Nanobody variants against the ribonuclease P protein component

An arginine in a loop of the target, the ribonuclease P protein component from Pseudomonadota, was the most distinctive residue of the site. The starting binder, a 123-residue nanobody, surrounded it with two aromatic and two acidic side chains. All structures and outcomes described here were computed, not measured.

Target sequence: MASYPRTCRLTRPSEFQYVFERGLHRRVQVQGLFARVRESSSSQARLGFALSKRSLKHAVDRNRVKRLTRESFRLHREQLPRLDMVIITQSEVAQLNNAAILQQLDILWEQLSRLYPALKTTPQAKLTV

Starting binder: DVQLVESGGGLVQPGGSLRLSCVASGFTVSDDGVGWVRQAPGKGLEWVSYIFGDVLIMYADSVEGRFAISRDNAKNTLYLQMNRLKPEDTAVYYCAKEYWVNRGSFQEDQFIAGQGTQVTVSS

This is the structural model for those sequences.
Amino acid sequence: MASYPRTCRLTRPSEFQYVFERGLHRRVQVQGLFARVRESSSSQARLGFALSKRSLKHAVDRNRVKRLTRESFRLHREQLPRLDMVIITQSEVAQLNNAAILQQLDILWEQLSRLYPALKTTPQAKLTV
Amino acid sequence: DVQLVESGGGLVQPGGSLRLSCVASGFTVSDDGVGWVRQAPGKGLEWVSYIFGDVLIMYADSVEGRFAISRDNAKNTLYLQMNRLKPEDTAVYYCAKEYWVNRGSFQEDQFIAGQGTQVTVSS
């Protein structure tokens, strides 16, 4: 299933506050962007954005980063650990082309998976009769 | 080097107001996470308010509606306006900046604080 349902999106202020709670989140950085992450309060990985106009002045650049990140997340989300993730950009990202951004997102997903192996999707449960 | 200098504390009666100031050097207050932490007598540290860039402001439940965080980017200064003060607000108030400690593949949230300013709310 390569969808991006509402249940995997962080949109409410309380969901962002949960990720930003002092001392309970971590930061993982790649070129041009980073993620603030915390173990998800849900059963799945969830994605949100905090894209500052200071770091990315033009809306077209912010929309490009969102679109690329959502597409990459959509393709990987069933393999990702159950994390709440807020993507934040640095100004350098405006200078990266789409392939470079997708490459950095691949690195990000791999690093999160290594960091949180215990939160990965549980293997299919066996039913014993 | 990062330096944070708090001022504006004092003795005030219940219901009164104070405005705390924090002059920062070595970083830009508008670029990262900054806020106010307090320590009441015999208690641990409590984040009172926090601002992250232009995207997020948070308050502790005990002060929401009474306290307001703000900043003046031209002066590189963070403020905490404290209204309707209660005896429970008595504490040393610290201006704090978050920073990140490398742990290999990730970074952990830590903070640097100034020396603090005493706020005492008493009749």

Numbering is sequential along each chain and follows no antibody scheme. That arginine, target R22, lay against binder W47 and Y50 and formed salt bridges with binder E98 and D109. The site also held other basic residues, including R27, R36 and R54, and hydrophobic ones such as F20, I88 and L115. Each trial edited the best design so far, called the reference, and was compared with it.

Trial 1. The edits were D54Y/D109H. Binder D54 had hydrogen-bonded to target S52, while D109 had paired with target R22, bonded to the G23 backbone and touched H25. When these edits were put into the binder, predicted affinity fell sharply. No reliable pose emerged. Removing two carboxylates from a binder facing a basic surface was a plausible cause, though their effects could not be separated.

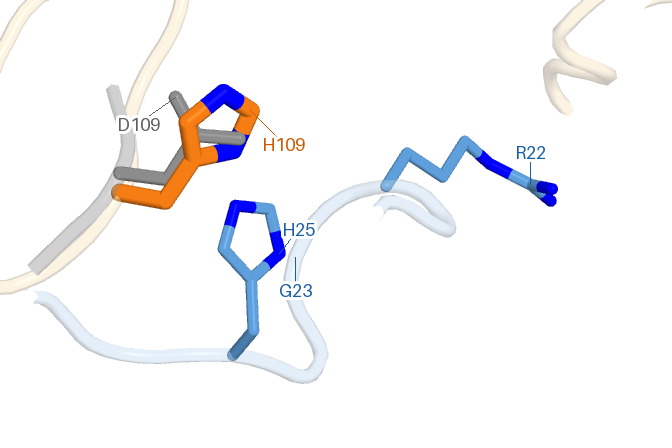
D109H beside target R22, G23 and H25, with the old side chain gray, the new one orange and target residues blue. Only one of the repeated predictions is pictured each time, with dashes for its possible hydrogen bonds; the text goes by what most predictions agree on, which may be fewer bonds.

Trial 2. Y50D/F106I replaced two binder aromatics: Y50 had rested on target R22, and F106 on target R26 and L115. Following these edits, the target was predicted to be bound far more weakly than by the reference. The variant could not be placed with confidence. Rings offer broad faces to arginine and leucine, which the smaller replacements probably could not match.

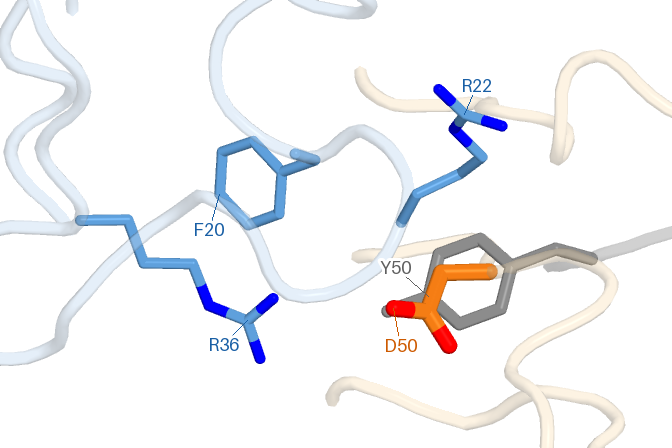
Y50D with target F20, R22 and R36.

Trial 3. In F52T/N102D, binder F52 had packed against target F20, R36 and I88, whereas N102 had no lasting contact. The variant was, by prediction, a much worse binder than the reference. Its pose was uncertain. Threonine was probably too small to span those three target residues, although a contribution from N102D was not excluded.

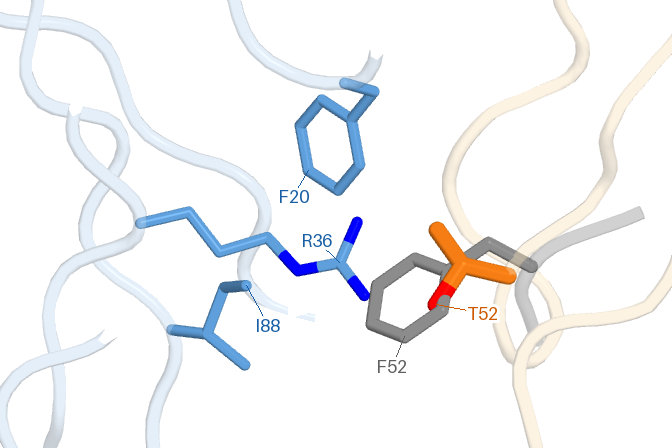
F52T with target F20, R36 and I88.

Trial 4. W100D/S105M changed binder W100, which had lain across target H25, R27 and R36, and S105, which had grazed target V28, Q111 and L115. Were the binder to take on these edits, the expected result would be a large loss of binding. No dependable contacts could be assigned. If position 100 was responsible, a negative charge was no substitute for a ring, even beside two arginines.

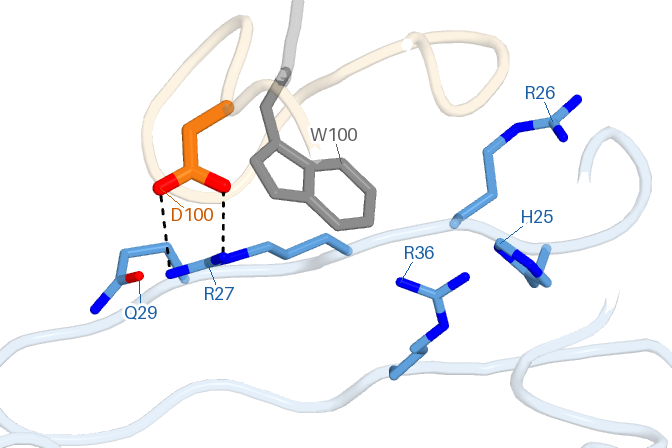
W100D with target H25, R26, R27, Q29 and R36.

Trial 5. W100Y/D109S altered the same tryptophan and the aspartate that had engaged target R22, G23 and H25. The variant's modelled binding roughly paralleled that of the reference, which was retained. Binder Y100 packed against target H25 and R27 and hydrogen-bonded to H25 and R36. Binder S109 kept the bond to target G23 and added bonds to H25, while binder D54 reached the target R54 backbone. These gains may have offset the loss of the salt bridges from binder positions 98 and 109 to target R22.

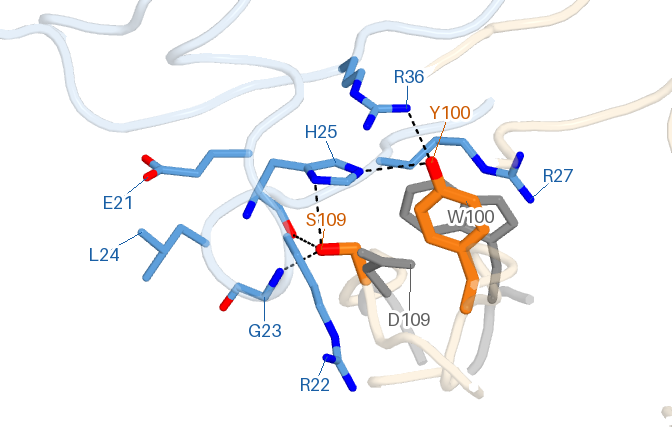
D109S and W100Y with target E21 through H25, R27 and R36.

Trial 6. E98D/W100V shortened binder E98, which had bridged target R22 and R36, and replaced the ring lying on target H25, R27 and R36. The mutant was classified as strongly affinity-reducing in the prediction. It had no trustworthy pose. Aspartate may have fallen short of the arginines, and valine offered neither an aromatic face nor the hydrogen bonds of tyrosine.

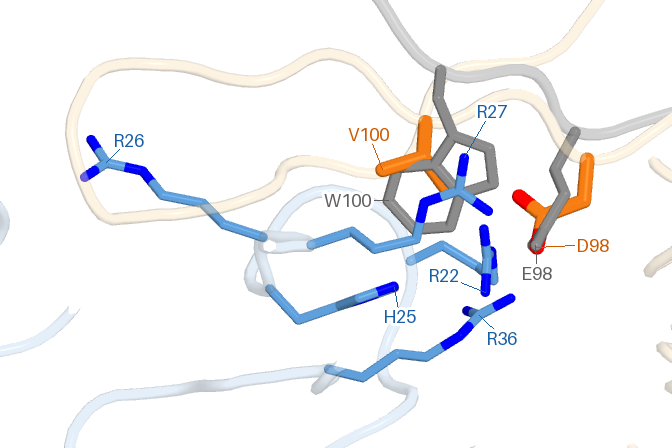
E98D and W100V, laid onto the earlier design's pose, with target R22, H25, R26, R27 and R36.

Trial 7. D32Y/F106M involved binder D32, which had no persistent partner, and F106, which had leaned on target R26 and L115. With these edits in the binder, computed affinity fell. The arrangement of the complex was unresolved. As in trial 2, a preference for a ring at position 106 would fit, but neither trial isolated that position.

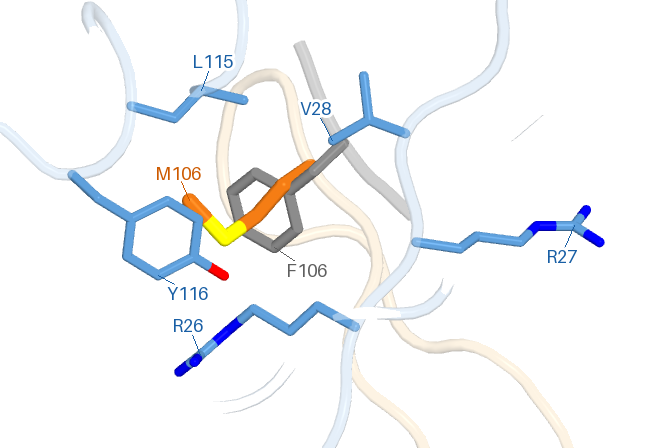
F106M with target R26, R27, V28, L115 and Y116.

Trial 8. The edits were V55S/Q107D. Binder V55 had touched target A50, and Q107 had held target R27 through packing and hydrogen bonds, including one between backbones. After the change, the target was expected to be bound far less well than by the reference. No convincing pose was found. Serine offered less nonpolar surface, and aspartate, despite its complementary charge, may have lacked glutamine's reach along R27.

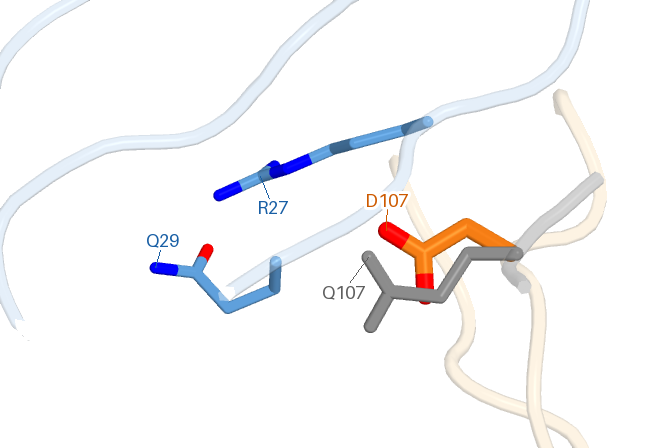
Q107D with target R27 and Q29.

Trial 9. G53L added a side chain where the binder had made no stable contact. The variant was a better predicted binder than the reference and took its place. Binder L53 packed against target S52. As the only edit, it accounted for the gain, probably by filling space beside that target loop.

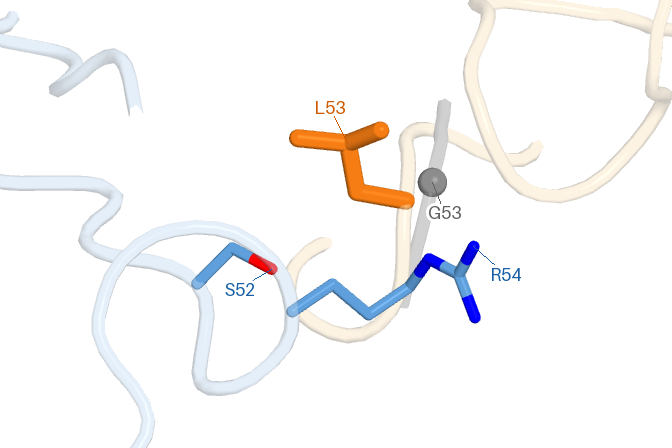
G53L with target S52 and R54.

Trial 10. V55E/S105D introduced two acids. In the reference, now carrying G53L, binder V55 had touched target A50 and S52, and S105 had brushed target V28 and L115. Adopting these edits would, by prediction, weaken binding. Binder D105 paired with target R114 and touched L115, and binder L56 reached target F16. However, E55 had no regular partner, and bonds from binder S30 and D31 to target R54, and from binder D54 to target S52, disappeared. Loosening around this loop apparently outweighed the new salt bridge.

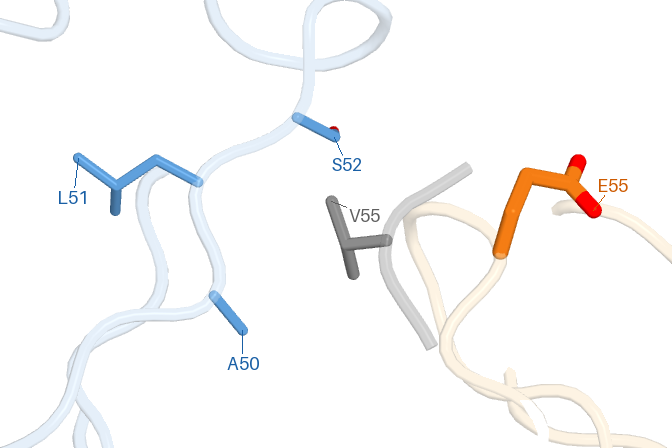
V55E with target A50, L51 and S52.

Trial 11. S30G removed the side chain of binder S30, which had hydrogen-bonded to target R54 through both hydroxyl and backbone. The variant's computed binding about matched that of the reference, and the edit was not kept. G30 preserved the backbone bond, suggesting that the hydroxyl contributed little.

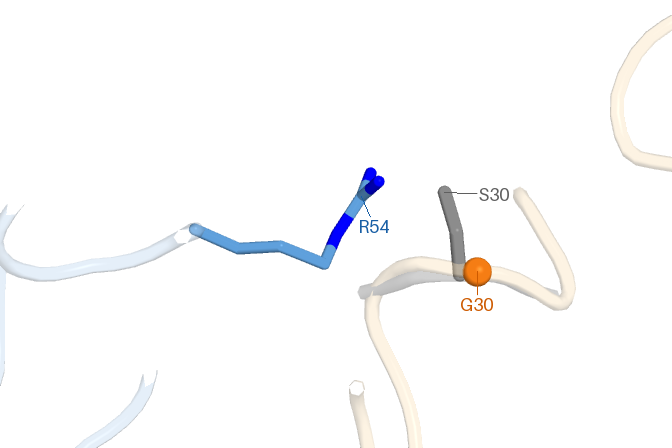
S30G with target R54.

Trial 12. Y50W/L56G enlarged binder Y50, which had contacted target F20 and R22 and hydrogen-bonded to R36, and truncated L56, which had also touched F20. The predicted classification was strongly affinity-reducing. The binder's placement was indeterminate. Tryptophan lacked the hydroxyl and may have crowded the site, while glycine would have left target F20 less covered.

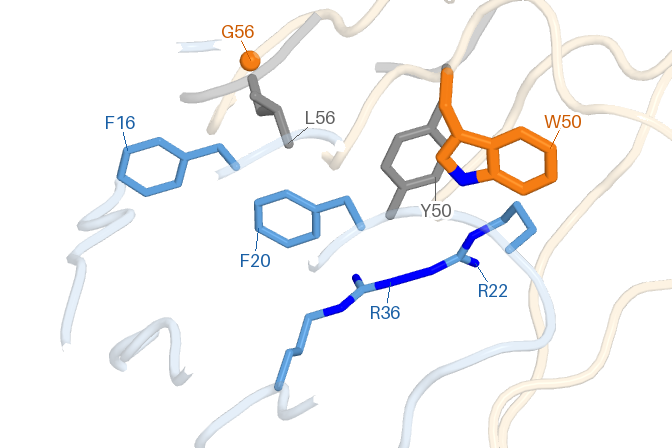
Y50W and L56G with target F16, F20, R22 and R36.

Trial 13. In D31S/L53F, binder D31 had formed a salt bridge with target R54, and L53 had rested on target S52. When both edits were introduced, modelled affinity dropped. F53 still touched S52, but S31 held no steady contact, and binder D54 lost its bond to the target K53 backbone. The missing salt bridge, a loop displaced by the larger ring, or both could have been responsible.

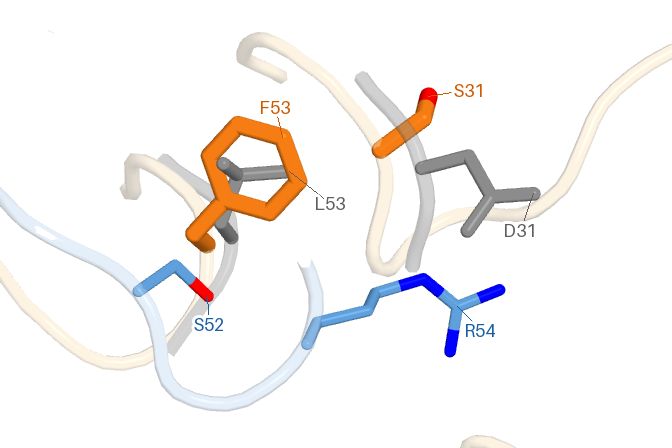
L53F and D31S with target S52 and R54.

Trial 14. S105I/F106Y changed binder S105, which had skimmed target V28 and L115, and F106, which had packed against target R26 and L115. Following these edits, the target was predicted to be bound better than by the reference, and both were carried forward. I105 settled against target R114 and L115, Y106 kept the ring's contacts, and binder E98 added packing on target R22. Fuller nonpolar contact with the target helix was the likely reason, although neither edit was tried alone.

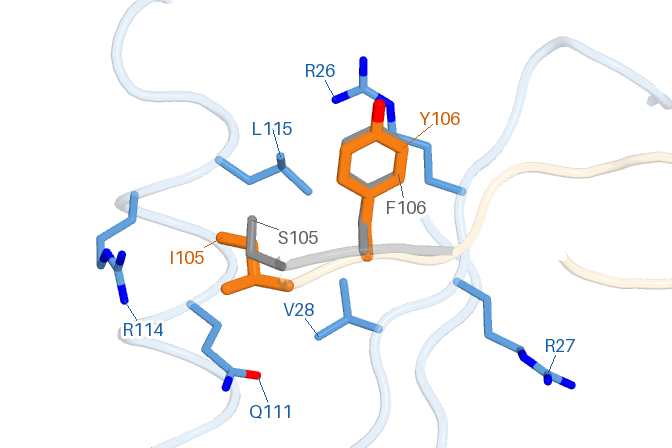
F106Y and S105I with target R26, R27, V28, Q111, R114 and L115.

Trial 15. S30D/D31E altered two binder partners of target R54: S30 had supplied hydrogen bonds and packing, and D31 a salt bridge. The variant was predicted to be about as good a binder as the reference, which stayed unchanged. D30 kept the backbone bond and gained a salt bridge, while E31 scarcely reached R54. The charge pair seemed simply to have moved.

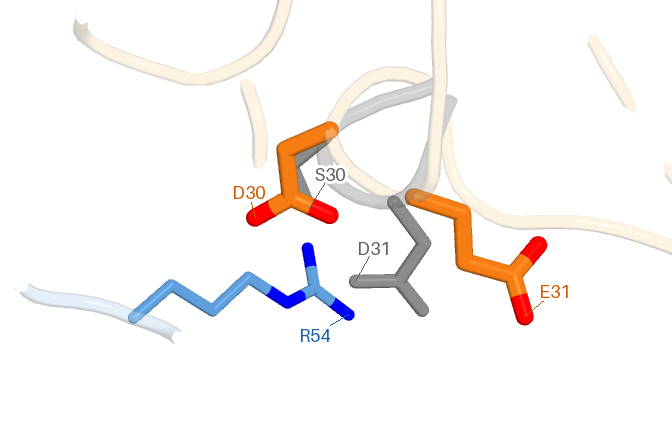
S30D and D31E with target R54.

Trial 16. S30M/Q110R replaced binder S30, which had bonded to and packed against target R54, and Q110, which had lightly touched target R22. Were the binder to adopt these edits, the expected result would be improved binding, so the variant became the reference. M30 lay against R54 without the hydrogen bonds, and R110 had no consistent contact. Methionine may have suited the arginine's aliphatic stem, but the contacts did not clearly explain the gain or assign it to either edit.

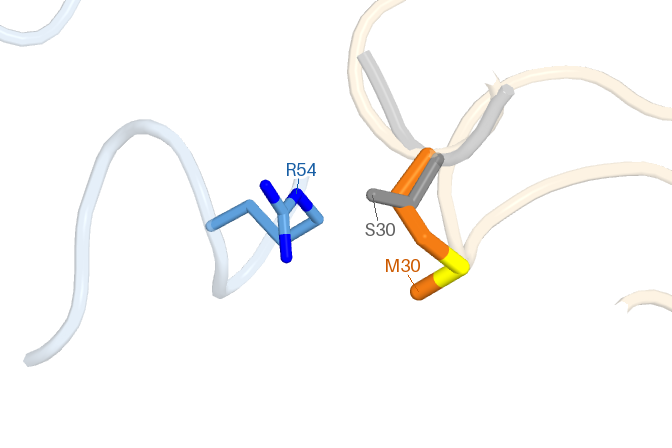
S30M with target R54.

The best design overall carried S30M/G53L/S105I/F106Y/Q110R. Its predicted binding was far better than that of the start, and its interface was modelled with confidence.

Final binder: DVQLVESGGGLVQPGGSLRLSCVASGFTVMDDGVGWVRQAPGKGLEWVSYIFLDVLIMYADSVEGRFAISRDNAKNTLYLQMNRLKPEDTAVYYCAKEYWVNRGIYQEDRFIAGQGTQVTVSS

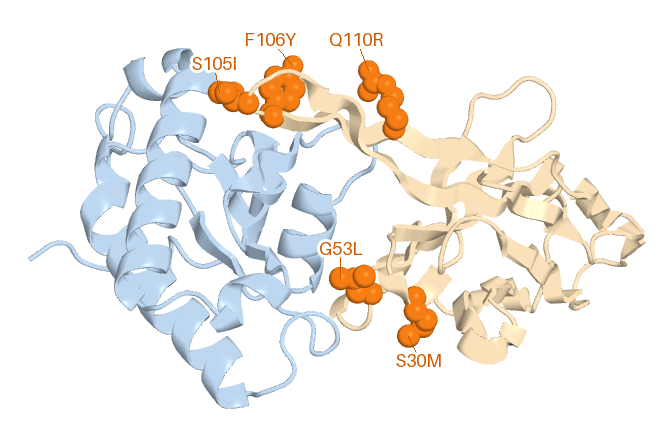
The final complex, with the target pale blue, the binder pale orange and the side chains that differ from the start as orange spheres.

The predictions favored an aromatic core: binder W47, Y50 and F52 around target F20, R22 and R36, tryptophan at 100 against target H25 and R27, and a ring at 106 against target R26 and L115. Tyrosine also served at 100 when accompanied by D109S. The favored polar contacts were binder D31 with target R54, D54 with target S52, Q107 with target R27, and E98 and D109 with target R22, although the R22 salt bridges appeared replaceable by hydrogen bonds nearby. Around this core, the best design placed nonpolar side chains: M30, L53 and V55 along the target A50 to R54 loop, L56 and M58 on target F20, and I105 on the helix bearing target L115.

The predictions disfavored variants that removed interface rings, shortened E98 or Q107, made V55 polar, or combined a larger ring at 50 with glycine at 56, though all of this evidence came from paired edits. Despite the target's many arginines, no variant that added an acid was predicted to bind better, so trading packing for negative charge was the main thing to avoid.